Substitutions in a minibinder against a Porphyromonas DUF2023 protein

The target is a DUF2023 domain-containing protein from Porphyromonas.

Target sequence: MSTEWVMLSDKVYEFQKGIRPLFLCTVSREVAPLLMRRLERAGIAYHLEEISSVSPRVNLFFGKKLCIAIISEMVRGRSLTMLSPEEDFILGTLLGYDTCQQCERYQRRKQSMRQVAAS

Starting binder sequence: GPRTPEQARALAERYAGYARDDLIDLMEVEDPRQRRLLFEQIAAHFNAIAALFAGQGNTEAADRMRRLIGEMLEQESIALVEELFALFDEAIRR

Here is the predicted structure of the unmutated complex.
């Protein structure tokens, strides 16, 4: 038995309680259609994004309609690792990640870009 | 600290609700692979309930539930899902 299914159910529950406006799950390609059906029945907006063509898992964002519209436009067809430091910061903030950690991550990524540009 | 009986009951009822939602989806799905995945979701939620029962000292209900989950998965039986809900109802009243 896997606790992964309970964690997915908890995220949908937390959204319905209004805890956060945007959630991200990484789920198997087989589970994604079932979760999307559940979200559609509940009237919850979502966006499915590939991790890679060979990955057995996909990223499923769900949440408030406006958040999903922003995220789907921002990530459109790209790996999350390809987001700019600014895009990554926006995503982390919407997902409710720790602000100090997001600030530190942003600075590290900007410094890496400066080093590449200076070479 | 450890969960109070009230906290454990509230979580168990929440997880039973998740299993109820799984059953609703299962009644709408015809694809055999997707049906199997939904039975596995029901199993995961009832296993979480069994763990709550065990953590509160109700090892008998936990063991009965785990055995019934195994049978439900082997047979892919909606009737055994209903028996799991009946066992839950019986155990939660104690």
């Amino acid at each position: 038995m896997s606790t992964e299914w309970v964690m997915l159910s908890d995220k949908v529950y937390e959204f319905q309680k209004g805890i956060r406006p945007l959630f991200l799950c990484t789920v198997s390609r087989e589970v994604a259609p079932l979760l999307m059906r559940r979200l559609e029945r509940a009237g919850i907006a979502y966006h499915l994004e590939e991790i890679s063509s060979v990955s057995p898992r996909v990223n499923l964002f769900f949440g408030k309609k406006l958040c999903i519209a922003i995220i789907s436009e921002m990530v459109r067809g790209r790996s999350l690792t390809m987001l700019s430091p600014e895009e990554d910061f926006i995503l982390g903030t919407l997902l409710g990640y720790d602000t100090c950690q997001q600030c530190e991550r942003y600075q590290r990524r900007k410094q890496s870009m400066r080093q590449v540009a200076a070479s | 600290g450890p969960r109070t009986p009230e906290q454990a009951r509230a979580l168990a009822e929440r997880y039973a609700g998740y299993a109820r939602d799984d059953l609703i989806d299962l009644m709408e799905v015809e694809d055999p692979r997707q049906r199997r995945l939904l039975f596995e979701q029901i199993a995961a939620h009832f296993n979480a309930i069994a763990a709550l029962f065990a953590g509160q000292g109700n090892t008998e209900a936990a063991d009965r539930m785990r055995r019934l989950i195994g049978e439900m998965l082997e047979q892919e039986s909606i009737a055994l899902v209903e028996e799991l809900f009946a066992l839950f109802d019986e155990a939660i009243r104690r």

All structures and binding effects here are model predictions, and experiments might show otherwise.

Mutant 1. The substitution p.Tyr18His replaces a tyrosine on binder helix 1 that lies against target Ser9, Asp10 and Tyr13 and hydrogen-bonds to Asp10. It is predicted to destabilize the complex. The binder cannot be placed reliably, so lost surface from the smaller ring is only a possible reason.

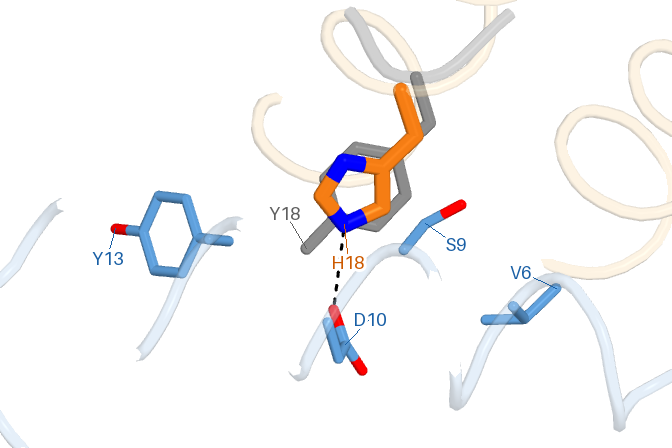
Binder p.Tyr18His near target Val6, Ser9, Asp10 and Tyr13, with the old side chain gray, the new one orange and target residues blue. Dashes in these pictures mark polar contacts in a single prediction; some don't hold up in repeat predictions, and the text doesn't count them.

Mutant 2. On helix 2, p.Gln41Leu and p.His45Tyr come together. Binder Gln41 rests on target Trp5, while His45 touches target Val6 and hydrogen-bonds to Ser9. The result is a large predicted loss. With no dependable model of the complex, neither substitution can be singled out.

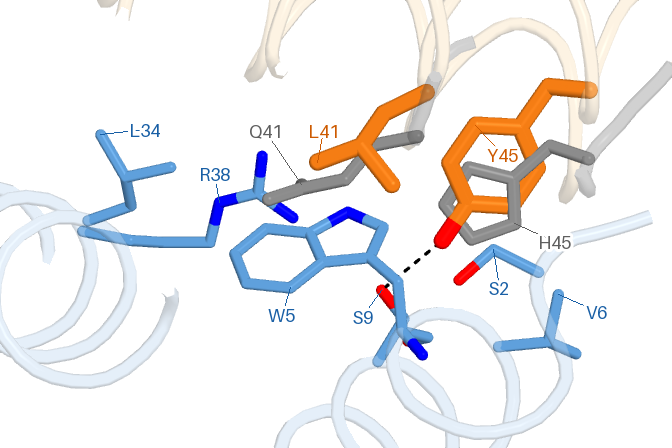
Binder p.Gln41Leu and p.His45Tyr with target Trp5, Val6, Ser9 and Leu34.

Mutant 3. Binder Ala48, which just grazes target Val6, undergoes p.Ala48Gly. This mutant is expected to be a weaker binder. Its placement is uncertain, but glycine's flexibility may loosen helix 2.

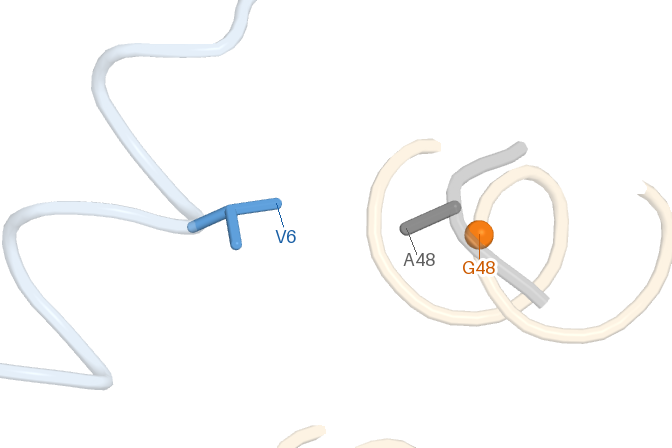
Binder p.Ala48Gly near target Val6.

Mutant 4. The substitution p.Asp21Glu lengthens an acidic helix 1 side chain that lies against target Arg38. The predicted effect is positive. Glu21 keeps that contact and adds a salt bridge to target Arg41, probably because the extra methylene brings its carboxylate within reach. This becomes the parent sequence.

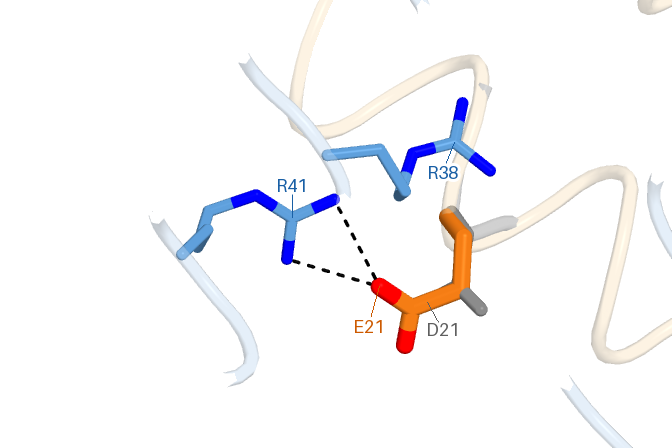
Binder p.Asp21Glu with target Arg38 and Arg41.

Mutant 5. With p.Gln41Phe, an aromatic ring replaces the binder glutamine resting on target Trp5. This is predicted to stabilize the complex greatly. Phe41 contacts both Trp5 and Leu34 of the target, a nonpolar pair that likely suits a ring better than an amide. Elsewhere, binder Asp22 gains a hydrogen bond to target Trp5, and binder Glu28 a salt bridge to target Arg37. Phe41 joins Glu21 in the parent sequence.

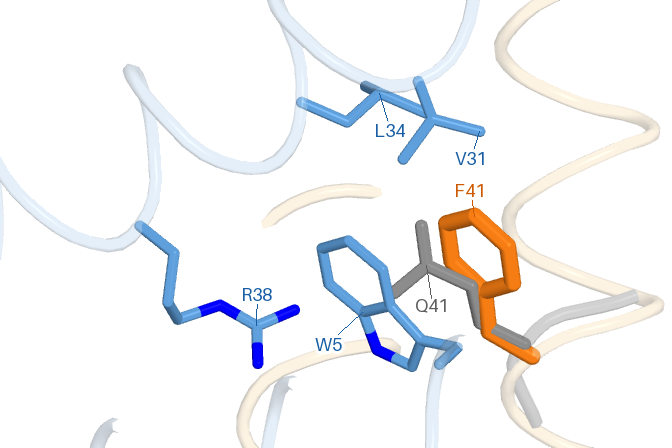
Binder p.Gln41Phe with target Trp5, Val31, Leu34 and Arg38.

Mutant 6. Here p.Tyr18Glu removes the ring lying on target Ser9, Asp10 and Tyr13, and p.Phe41Gln removes the one on target Trp5 and Leu34. The mutant is a far poorer predicted binder, and its position on the target is unresolved. Undoing the previous gain may be explanation enough, though Glu18 could also repel target Asp10.

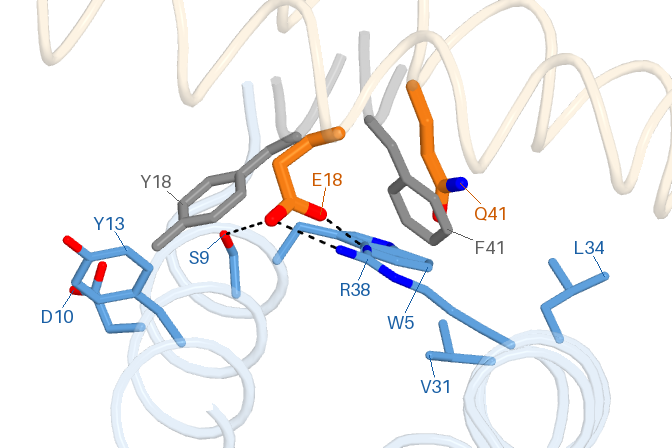
Binder p.Tyr18Glu and p.Phe41Gln with target Trp5, Ser9, Asp10, Tyr13 and Leu34.

Mutant 7. The substitution p.His45Arg changes the binder histidine that meets target Val6 and Ser9. A predicted loss follows. Arg45 still hydrogen-bonds to Ser9, but both it and binder Tyr15 lose contact with Val6. Its positive charge also sits close to target Arg38, so repulsion likely contributes.

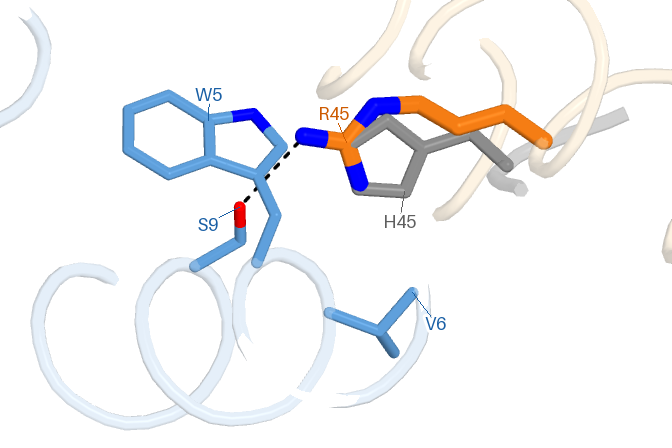
Binder p.His45Arg with target Trp5, Val6 and Ser9.

Mutant 8. On helix 2, p.Leu52Ile alters a residue with no lasting target contact. Predicted binding is essentially unchanged. Ile52 also stays clear of the target, and the parent sequence keeps leucine.

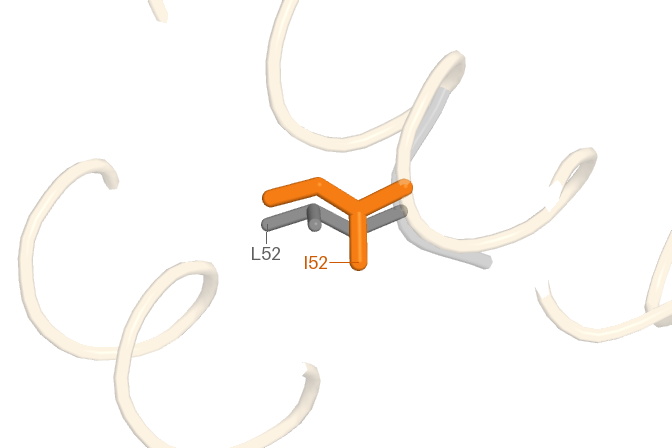
Binder p.Leu52Ile, with no target residue near enough to show.

Mutant 9. This mutant pairs p.Ile24Glu with p.Arg33Lys. Binder Ile24 leans on target Arg41, and binder Arg33 forms a salt bridge with target Glu30. The predicted effect is neutral. Glu24 keeps the Arg41 contact and adds a salt bridge there, while Lys33 lets go of Glu30. Binder Tyr15 also loses target Val6, Glu28 its bridge to target Arg37, and His45 its hydrogen bond to target Ser9. Gains and losses may cancel, and neither substitution is kept.

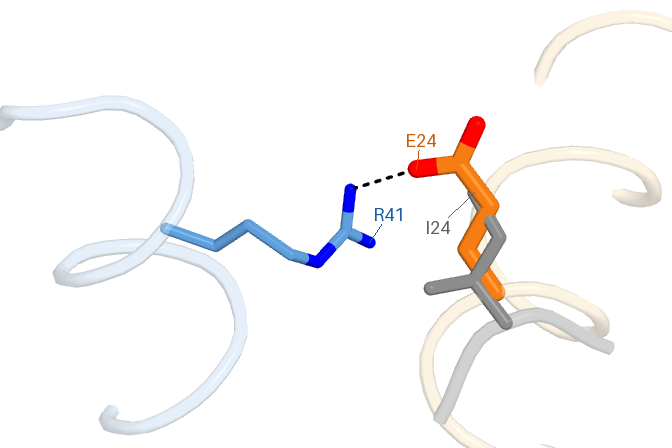
Binder p.Ile24Glu beside target Arg41.

Mutant 10. The substitution p.Gln7Glu adds a charge on helix 1, where the glutamine makes no steady target contact. There is no clear predicted gain or loss. Glu7 finds no partner on the target either and is not retained.

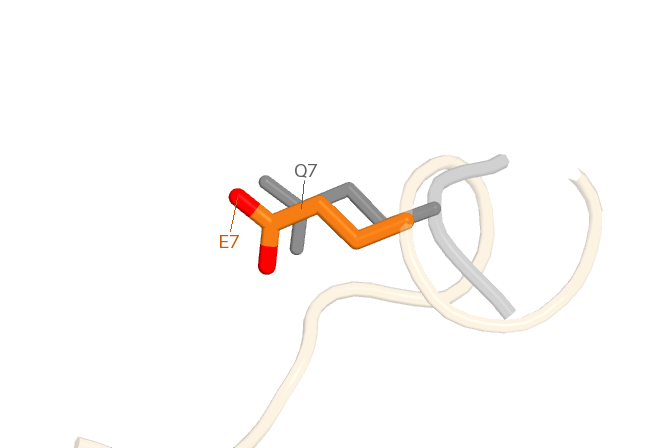
Binder p.Gln7Glu, with no target residue in range.

Mutant 11. On helix 3, p.Arg67Ser shortens a side chain that does not engage the target. The mutant is expected to bind about as well as the parent sequence. Ser67 is likewise out of contact, which probably explains this, and Arg67 stays.

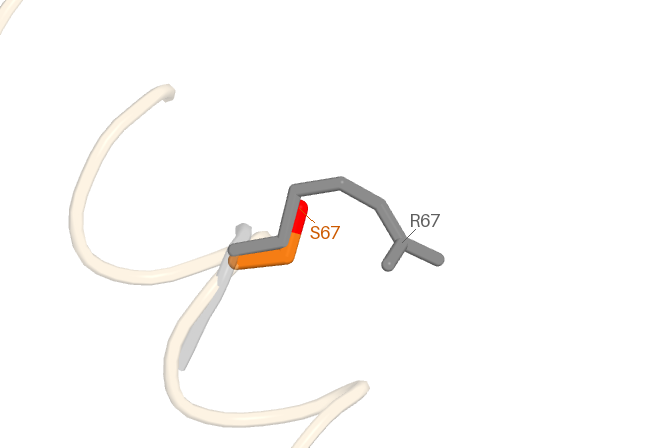
Binder p.Arg67Ser, with no target residue close by.

Mutant 12. With p.Arg33Met, the binder gives up the charge that pairs with target Glu30. The complex is predicted to be about as stable as before. Met33 holds no steady target contact, suggesting that the salt bridge contributes little. The parent sequence is unchanged.

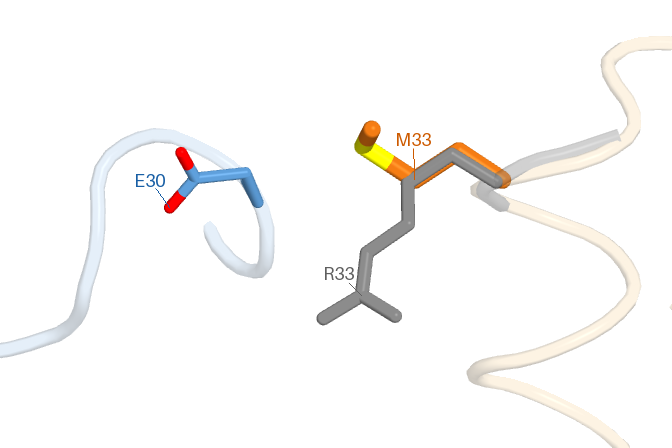
Binder p.Arg33Met near target Glu30.

Mutant 13. The substitution p.Tyr15Leu replaces a helix 1 ring that rests on target Val6. Its predicted effect is negligible. Leu15 only brushes Val6, so close packing from this position seems dispensable. Tyr15 is retained.

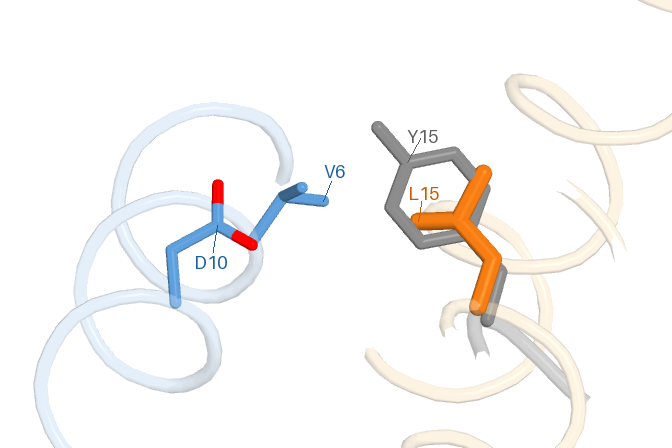
Binder p.Tyr15Leu with target Val6 and Asp10.

Mutant 14. Now p.Tyr18His is combined with p.Glu74Ser. Binder Tyr18 touches target Ser9, Asp10 and Tyr13, whereas Glu74 on helix 3 has no steady target contact. The mutant is expected to be a stronger binder. His18 lies against Ser9 and Tyr13 and keeps the hydrogen bond to Asp10, though it no longer packs there. Ser74 stays off the target, and binder His45 loses its hydrogen bond to Ser9. These contacts do not explain the gain. Since His18 gave a predicted loss in mutant 1, either Ser74 or the background of Glu21 and Phe41 may make the difference. Both substitutions enter the parent sequence.

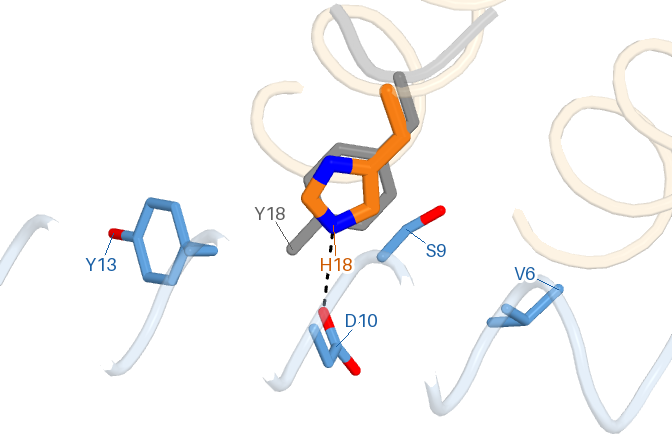
Binder p.Tyr18His with target Val6, Ser9, Asp10 and Tyr13.

Mutant 15. The substitution p.Asp25Tyr replaces a helix 1 aspartate that touches target Arg37 and forms salt bridges with Arg38 and Arg41. It is predicted to destabilize the complex severely. Tyr25 lies against target Leu34, Arg37 and Arg41 and hydrogen-bonds to the Leu34 backbone, but both bridges are gone. Binder Glu21 also loses its hold on Arg38 and Arg41. New salt bridges, from binder Arg14 to target Glu14 and binder Glu28 to target Arg41, apparently cannot compensate. The arginine cluster seems to need a compact acid here.

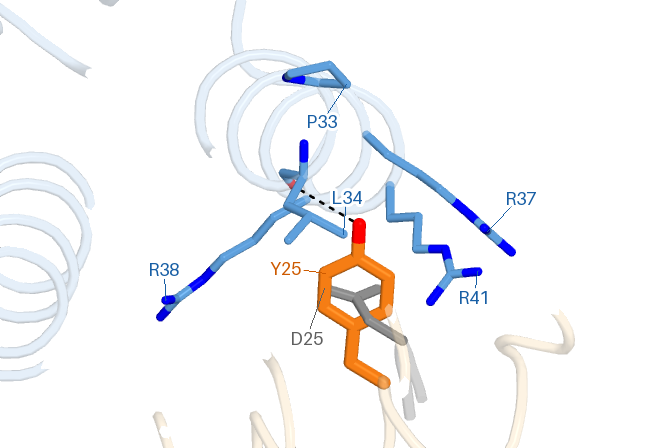
Binder p.Asp25Tyr with target Leu34, Arg37, Arg38 and Arg41.

Mutant 16. Together, p.Arg33Leu and p.Phe41Trp change the binder arginine paired with target Glu30 and the ring on target Trp5 and Leu34. The predicted effect is strongly negative. Leu33 makes no steady target contact, while Trp41 keeps both of its neighbors and also reaches target Val31. Losing the Glu30 bridge was tolerated in mutant 12, so an oversized indole is the likelier cause, although p.Phe41Trp is not tested alone.

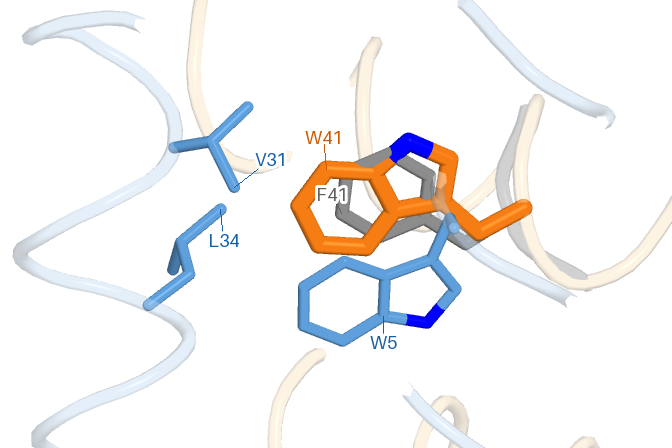
Binder p.Phe41Trp with target Trp5, Val31 and Leu34.

The best design is mutant 14, which carries p.Tyr18His, p.Asp21Glu, p.Gln41Phe and p.Glu74Ser. It has a confidently modelled interface and is a far better predicted binder than the starting sequence.

Final binder sequence: GPRTPEQARALAERYAGHAREDLIDLMEVEDPRQRRLLFEFIAAHFNAIAALFAGQGNTEAADRMRRLIGEMLSQESIALVEELFALFDEAIRR

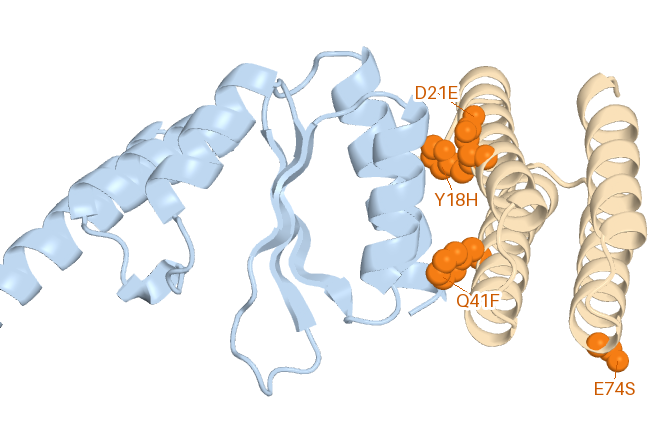
The final complex, with the target pale blue, the binder pale orange and side chains that differ from the start as orange spheres.

For this target, the predictions favor acidic and nonpolar surfaces side by side. On binder helix 1, Glu21, Asp22 and Asp25 answer target Arg38 and Arg41, with the longer acid preferred at position 21. On helix 2, Phe41 covers target Trp5 and Leu34, and binder Gln34, Leu37 and Leu38 also surround that leucine. Position 18 holds a hydrogen-bonding ring against target Ser9, Asp10 and Tyr13, with histidine or tyrosine preferred depending on context. Binder His45 and Ala48, near target Val6, are best left as they are.

The predictions argue against tyrosine at binder position 25, arginine at 45, glycine at 48 and probably tryptophan at 41. Positions 7, 15, 33, 52 and 67 tolerate the single substitutions tried. Extra contacts alone do not ensure a predicted gain, and matching charge and size to the target appears to matter more.